Engineer: The target is the MGS-like domain of the carbamoyl phosphate synthase arginine-specific large chain from Geobacillus stearothermophilus.

Target sequence: PYLQKKANANEVYVIGNIDAELEAEMTAKQLTIVADVPFSDWVKRDTALAVIDLGKEEGEANKRMTALSRQLLVFTERETLKLFLQALDVDHLDVQPIHGWLEKKKQA

Starting antibody Fv: VH: QVQLVQSGAEVKKPGSSVKVSCKASGYNSTNDIIHWVRQAPGQGLEWIGVIWPFNGIAAYNQKFKGRATITADKSTSTAYMELSSLRSEDTAVYYCARSGPGVSSPSRIFDVWGQGTLVTVSS VL: QIQLTQSPSSLSASVGDRVTITCSASSSIYSMYWYQQKPGKAPKAWIYKTSNLQSGVPSRFSGSGSGTDYTLTISSLQPEDFATYYCQQLYPPPWTFGGGTKVEIK

Co-folded model of the target and the binder:
């Protein structure tokens, strides 16, 4: 049941911008891309999955910390995000690797 | 000015396939995104799918997955939509439409549309 | 998958009337997009991100809403506003359209 709740999370919130390659990859993986929406309106939703801040916007640290406190993924490096997207292609991907990635992002 | 020019009308028999082309002319960003939308006579708009021409990645409305194939040829600035196993309910005007680059851009709306291609499927 | 329900499906109104078209989403979204289509023509982008008018759209048009409920309003209907108006959501794929609202001028 809790695995199903995490599997239903499909929204990624973009701080700043992302390039068209990443947009295409996320859309092809059935992720919902959210931008230009108040963060406080989005972050509490059951469908929230991740925050993407590749520019590491200086004034956005509170958003990244709020996302981490709610056990959402936070991506600040393009390579880490691309590895995550590639892992979504694997038929046997389970939620536990996502938890491990979250712990790594907290150390960053 | 970006313009989208589509191939001409087609009449098809049930069970066959159709391939509609959409050529972009004028200034064209490598990040421009091409959508396909159809409209049956007297009916509303139905999104079929999208392609990012720069890398060929496509995404589809699940209703059309398995029958629709969207491709692009960057060298000719042309996108294509092929629909197979045609039925009479596939009779519609098929449009291509562009949205601009970036997810935080005001250009997510489909701001340039082709003239439409009537595909008639009759037995 | 988000379904968009437009109301009314059609309406008739006089020049000068205030016209309101609604679009209801089956679950909460963040913004709505609107298109105008005249008979025999491709749709035109009209309103983006709920309330922003595309270039060239007359100021008598406005959009509003949040969550599941969105509206397009024409404050003083003009003869050139005869058209069908479609809403569209651009968040979870598939990026679905509403069924349309046909506006007829008496």
């Amino acid at each position: 049941p809790y695995l199903q709740k995490k599997a239903n999370a499909n929204e990624v919130y973009v701080i700043g911008n992302i390039d068209a390659e990443l947009e295409a990859e996320m859309t092809a993986k059935q992720l919902t891309i959210v931008a230009d929406v108040p963060f406080s309106d989005w972050v509490k939703r059951d469908t929230a999955l991740a925050v993407i801040d590749l520019g590491k916007e200086e004034g956005e640290a509170n958003k990244r910390m709020t996302a981490l406190s709610r056990q959402l993924l936070v991506f600040t490096e393009r390579e880490t995000l691309k590895l995550f997207l590639q892992a979504l292609d694997v038929d046997h991907l389970d939620v536990q690797p996502i938890h491990g990635w979250l712990e790594k992002k907290k150390q960053a | 000015q970006v313009q989208l020019v589509q191939s001409g009308a087609e009449v098809k028999k049930p069970g066959s396939s159709v391939k509609v082309s959409c050529k972009a002319s004028g200034y064209n960003s490598t990040n421009d995104i091409i959508h396909w939308v159809r409209q049956a006579p007297g009916q509303g708009l139905e999104w079929i799918g999208v392609i990012w021409p720069f890398n060929g990645i496509a995404a589809y409305n699940q209703k059309f997955k398995g029958r629709a194939t969207i491709t692009a040829d960057k060298s000719t600035s042309t996108a294509y939509m092929e629909l197979s196993s045609l039925r009479s309910e596939d009779t519609a005007v098929y449009y291509c439409a562009r949205s601009g680059p970036g997810v935080s851009s005001p250009s997510r709306i489909f701001d340039v549309w082709g003239q439409g291609t009537l595909v008639t499927v009759s037995s | 998958q988000i379904q968009l329900t437009q109301s009314p499906s059609s309406l008739s109104a006089s020049v000068g009337d205030r016209v309101t078209i609604t679009c209801s989403a089956s679950s909460s979204i963040y913004s709505m997009y609107w298109y105008q289509q005249k008979p025999g023509k491709a749709p035109k982008a009209w309103i983006y991100k709920t309330s922003n008018l595309q270039s060239g759209v007359p100021s008598r048009f406005s959009g509003s809403g949040s969550g599941t409920d969105y509206t397009l309003t024409i404050s003083s209907l003009q003869p050139e506003d005869f058209a069908t108006y479609y809403c569209q959501q651009l968040y979870p794929p598939p990026w679905t359209f509403g069924g349309g609202t046909k506006v007829e001028i008496k």

Analyst: All structures and binding outcomes here are computed rather than measured.

Engineer: Numbering each chain sequentially, with H: for heavy, L: for light and no prefix for the target, what does H:W52Y/H:S104N do? H:Trp52 rests against Glu23, Ala24 and Thr27, while H:Ser104 grazes Ala35 and Asp36.

Analyst: The design is predicted to bind more weakly than the start, which remains the baseline. The tyrosine keeps those contacts and hydrogen-bonds to Thr27, and the asparagine bonds to the Gly16 backbone. Nearby contacts rearrange, with packing lost at Ile18, Ala20 and Thr27. That may outweigh the gains, but neither mutation can be blamed alone.

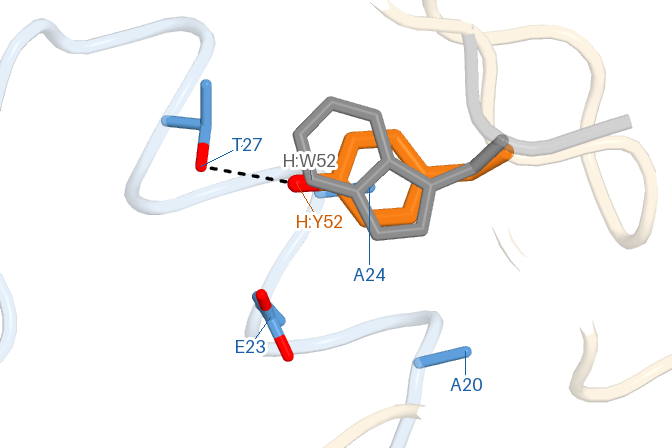
H:W52Y, with the old side chain gray, the new one orange, and target Ala20, Glu23, Ala24 and Thr27 blue. Only one of the repeated predictions is pictured each time, with dashes for its possible hydrogen bonds; the description keeps to bonds found in a majority of the models.

Engineer: What about H:W52L, replacing the ring that lies on that helix?

Analyst: Predicted binding is much weaker, and no reliable pose emerges. Leucine is hydrophobic but probably cannot replace a broad, flat ring.

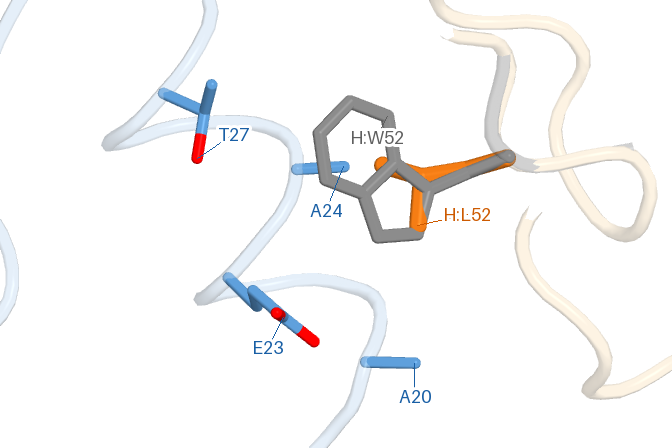
H:W52L laid onto the earlier pose, beside Glu23, Ala24 and Thr27.

Engineer: L:Tyr30 hydrogen-bonds to Glu11 and Arg45 and leans on Val34, Val37 and Arg45. How does L:Y30F fare?

Analyst: It is predicted to bind more tightly and becomes the baseline. Phenylalanine gives up the hydrogen bonds and settles against Val37, Trp42 and Arg45. This largely nonpolar patch may suit a ring with no hydroxyl to accommodate.

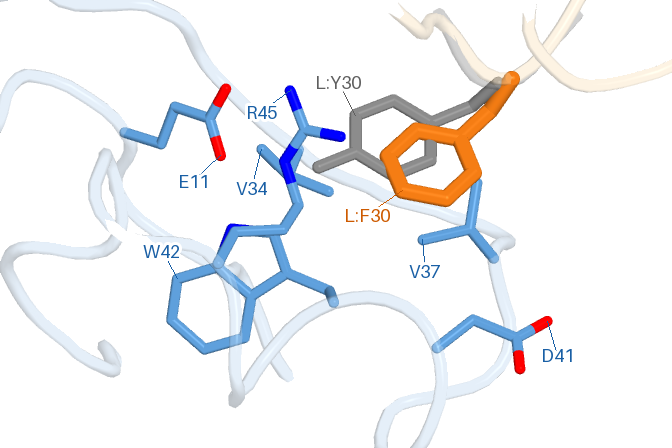
L:Y30F among Glu11, Val34, Val37, Trp42 and Arg45.

Engineer: And H:W52N, putting an amide where tryptophan meets Glu23, Ala24 and Thr27?

Analyst: That design is expected to bind far more weakly, and its placement is uncertain. A small polar group likely leaves the helix face poorly covered.

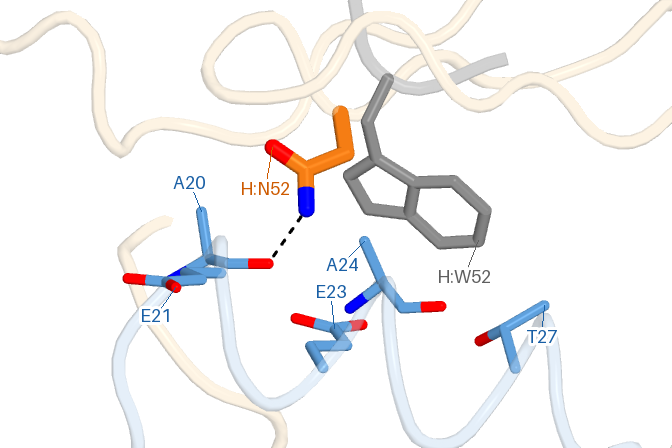
H:W52N near Ala20, Glu23, Ala24 and Thr27.

Engineer: H:Ile33 brushes Glu23, and L:Pro93 lightly touches Thr27, Gln30, Leu31 and Thr32. What happens with H:I33D/L:P93N?

Analyst: The pair is predicted to bind much more weakly, with no dependable pose. Aspartate might repel Glu23, or losing proline might loosen the light-chain loop; the effects cannot be separated.

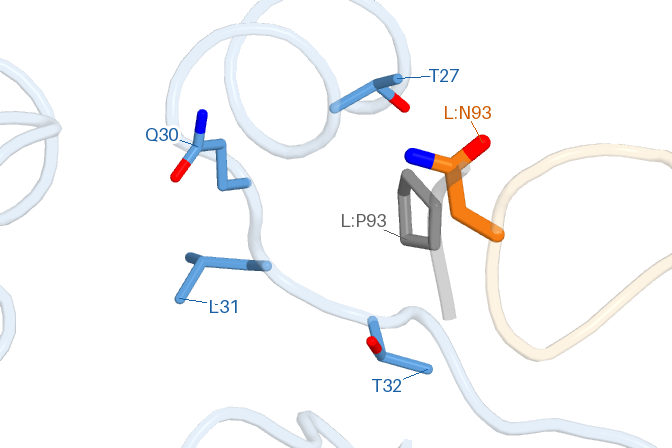
L:P93N beside Thr27, Gln30, Leu31 and Thr32.

Engineer: What of L:P92L, where the proline now only skims Thr32?

Analyst: It is modelled to bind more weakly. Leucine just reaches Asn10 and Thr32. L:Tyr91 gains hydrogen bonds to Glu11 and Arg45, while L:Ser28 loses its backbone bond to Arg45. This proline may matter mainly for loop shape.

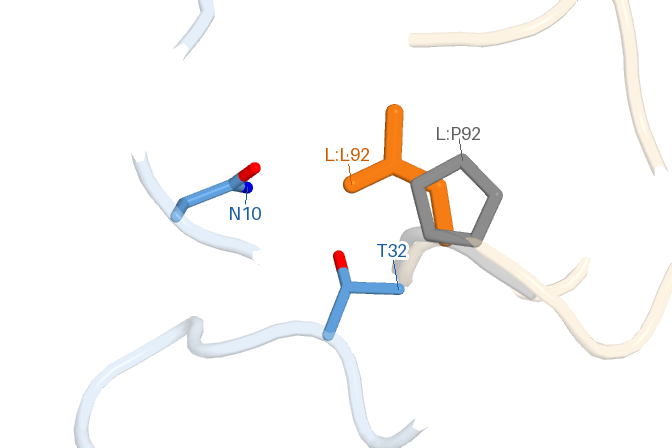
L:P92L with Asn10 and Thr32.

Engineer: L:Phe30 sits against Val37, Trp42 and Arg45. What does L:F30E do?

Analyst: The design is predicted to bind far more weakly. Glutamate hydrogen-bonds to the backbone of Ala35 and Asp36, but abandons Trp42 and Arg45 and brings its negative charge close to Asp36. Repulsion and lost ring packing are the likely costs.

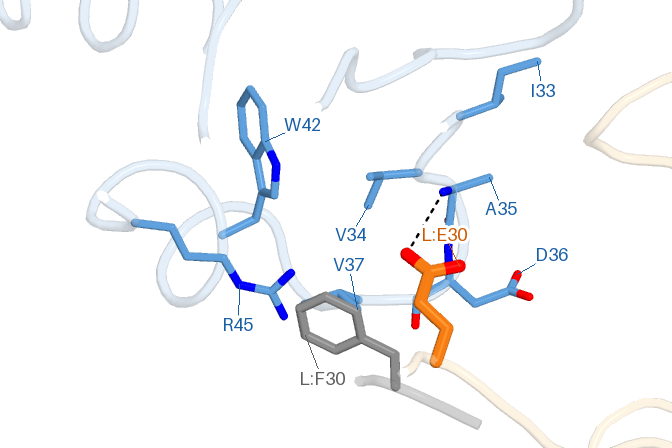
L:F30E among Ala35, Asp36, Val37, Trp42 and Arg45.

Engineer: And H:A59I, enlarging a residue that touches Thr27?

Analyst: Predicted binding is about the same, so the baseline keeps alanine. Isoleucine also reaches Ala28, but the H:Phe54 contact with Ala20 and the L:Ser28 bond to Arg45 disappear, perhaps cancelling the gain.

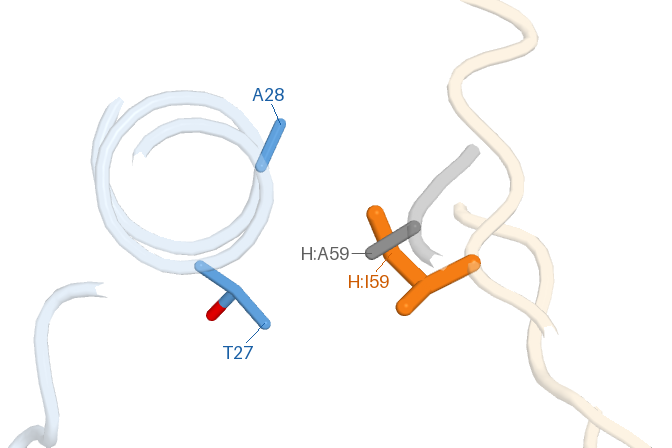
H:A59I beside Thr27 and Ala28.

Engineer: The H:Gly102 backbone hydrogen-bonds to Glu23, and H:Val103 nestles among Ile18, Glu23, Ile33 and Ala35. How does H:G102N/H:V103K do?

Analyst: It is computed to bind more weakly. Asparagine makes no lasting contact, and lysine only grazes Asn17. A charge probably suits the valine's greasy site poorly, though losing glycine's flexibility could also contribute.

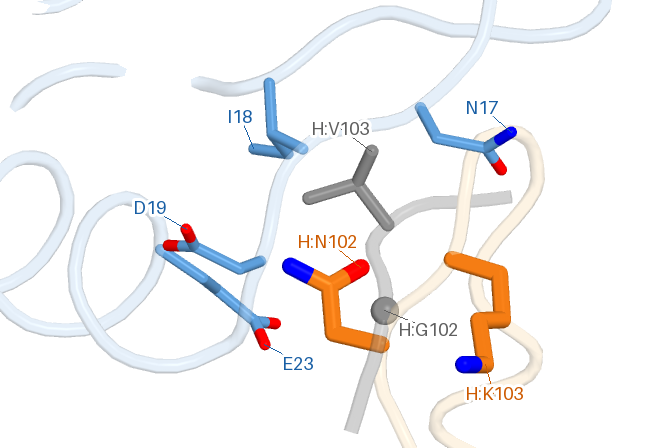
H:G102N/H:V103K near Asn17, Ile18 and Glu23, with the old binder laid onto the new pose.

Engineer: What if H:W52V puts valine at the tryptophan's spot on Glu23, Ala24 and Thr27?

Analyst: The prediction is much weaker binding, without a trustworthy pose. Valine is presumably too short to span those residues.

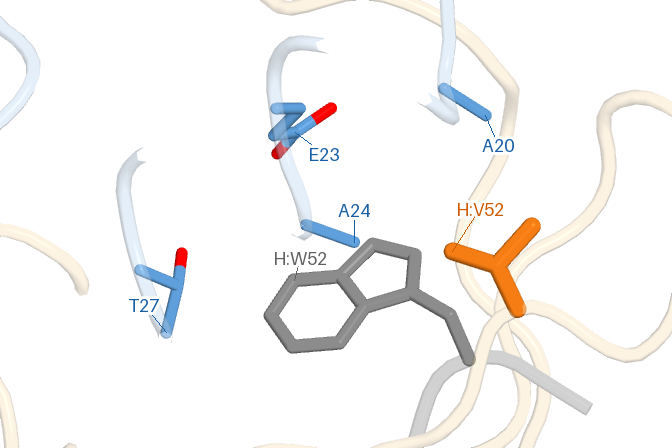
H:W52V facing Glu23, Ala24 and Thr27.

Engineer: And H:W52I, against the same three residues?

Analyst: This too is predicted to bind far more weakly and cannot be placed reliably. Together with leucine and valine, it suggests that hydrophobicity alone is insufficient here.

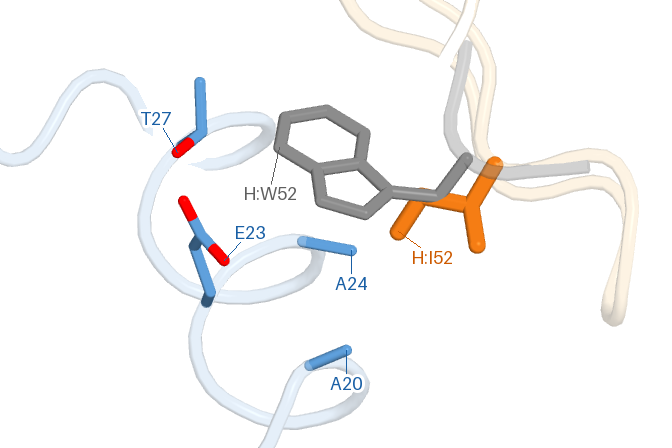
H:W52I laid onto the earlier pose, near Glu23, Ala24 and Thr27.

Engineer: The tryptophan's neighbours include acidic Glu23. What comes of H:W52R?

Analyst: It is expected to bind much more weakly. There is no convincing pose to support a salt bridge, and a flexible charged chain seems a poor substitute for the ring.

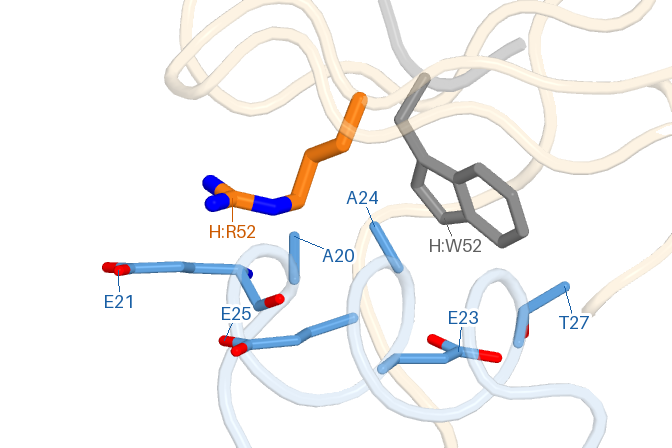
H:W52R near Glu21, Glu23, Ala24, Glu25 and Thr27.

Engineer: How about H:W52Y/L:Y91H? The tryptophan covers that same helix patch, and L:Tyr91 rests on Thr32.

Analyst: This design is predicted to bind more tightly, and both mutations join the baseline. H:Tyr52 preserves the packing and hydrogen-bonds to Glu23 and Thr27, while L:His91 contacts Glu11 as well as Thr32. Keeping a ring while adding polar bonds may help. However, H:W52Y was also in the earlier design with weaker predicted binding, so the accompanying changes appear to matter, and neither mutation earns sole credit.

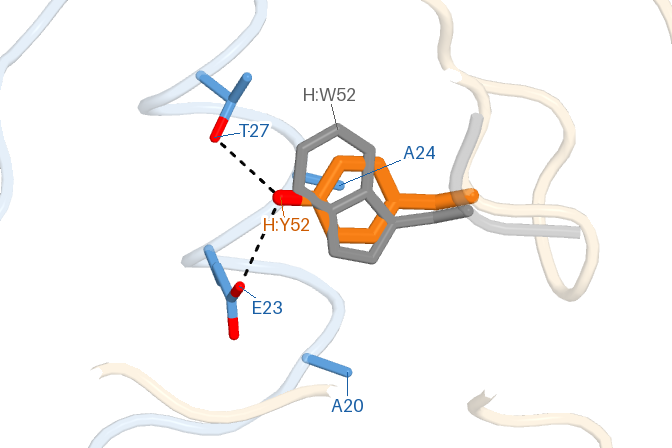
H:W52Y beside Ala20, Glu23, Ala24 and Thr27.

Engineer: L:Pro93 now lies against Gln30. What does L:P93L do?

Analyst: It is predicted to bind more tightly and is carried forward. Leucine keeps Gln30 and reaches Thr27, and H:Val103 adds a contact with Val14, although L:Ser28 loses a hydrogen bond to Arg45. Fuller nonpolar packing is the likely benefit.

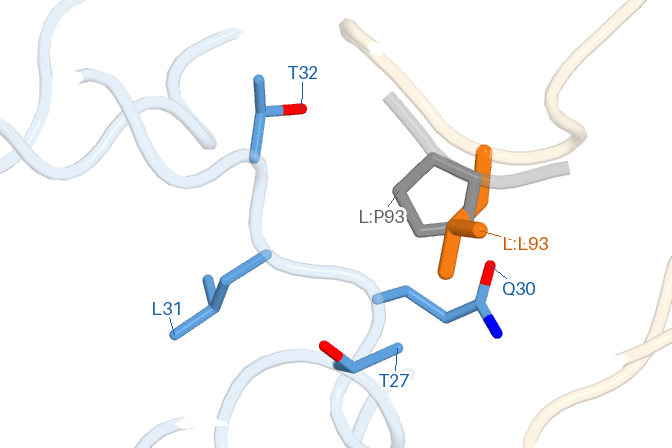
L:P93L among Thr27, Gln30, Leu31 and Thr32.

Engineer: And H:P101M, where proline scarcely meets Glu23?

Analyst: Computed binding is essentially unchanged, and the baseline stays. Methionine only brushes Ala20 and Glu23, probably burying little surface. A new backbone hydrogen bond between H:Tyr60 and Gln30 brings no evident benefit.

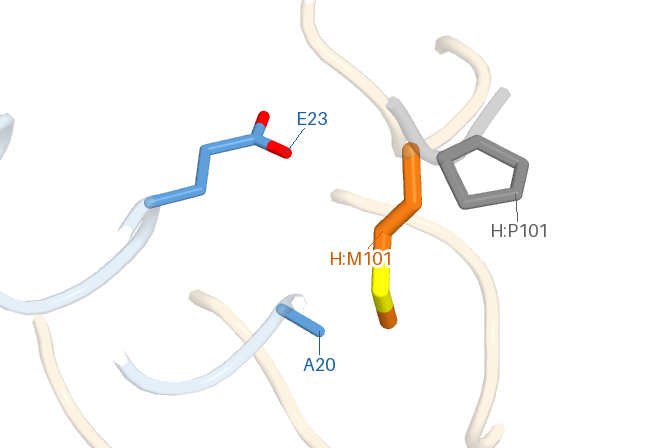
H:P101M with Ala20 and Glu23.

Engineer: H:Ser105 makes glancing contact with Asp36. What about H:S105Y?

Analyst: It is predicted to bind about as tightly as the baseline, so serine stays. Tyrosine also just grazes Asp36, suggesting that its bulk lies outside the interface.

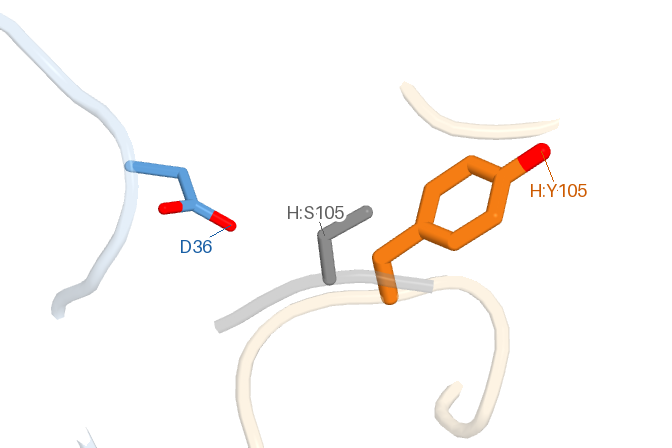
H:S105Y beside Asp36.

Engineer: Which design is best overall?

Analyst: The one carrying H:W52Y/L:Y30F/L:Y91H/L:P93L. It is predicted to bind much more tightly than the start, with a confidently modelled interface.

Its sequence: VH: QVQLVQSGAEVKKPGSSVKVSCKASGYNSTNDIIHWVRQAPGQGLEWIGVIYPFNGIAAYNQKFKGRATITADKSTSTAYMELSSLRSEDTAVYYCARSGPGVSSPSRIFDVWGQGTLVTVSS VL: QIQLTQSPSSLSASVGDRVTITCSASSSIFSMYWYQQKPGKAPKAWIYKTSNLQSGVPSRFSGSGSGTDYTLTISSLQPEDFATYYCQQLHPLPWTFGGGTKVEIK

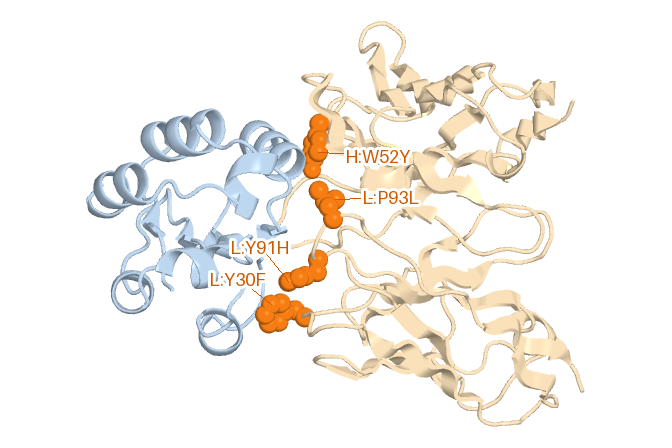
The whole final complex, with the target pale blue, the binder pale orange and the mutated side chains as orange spheres.

Engineer: What does this target want from a binder?

Analyst: The predictions favor two aromatic anchors: tyrosine or tryptophan at H:52, across Glu23, Ala24 and Thr27, and phenylalanine at L:30, against Val34, Val37, Trp42 and Arg45. They also favor keeping H:Gly102 with a compact hydrophobic H:Val103, and placing leucine at L:93 by Thr27 and Gln30.

In the final model, H:Phe54, H:Ile57, H:Ala59 and L:Trp95 add packing along the helix. The target's acids find polar partners: H:Arg108 and L:Lys49 form salt bridges with Glu23 and Asp36, respectively, and L:His91 hydrogen-bonds to Glu11.

The predictions argue against nonaromatic residues at H:52, an acid at L:30 and leucine in place of L:Pro92. They also disfavor H:I33D/L:P93N and H:G102N/H:V103K, though the evidence covers only the pairs. The larger side chains at H:59, H:101 and H:105 bring no predicted gain.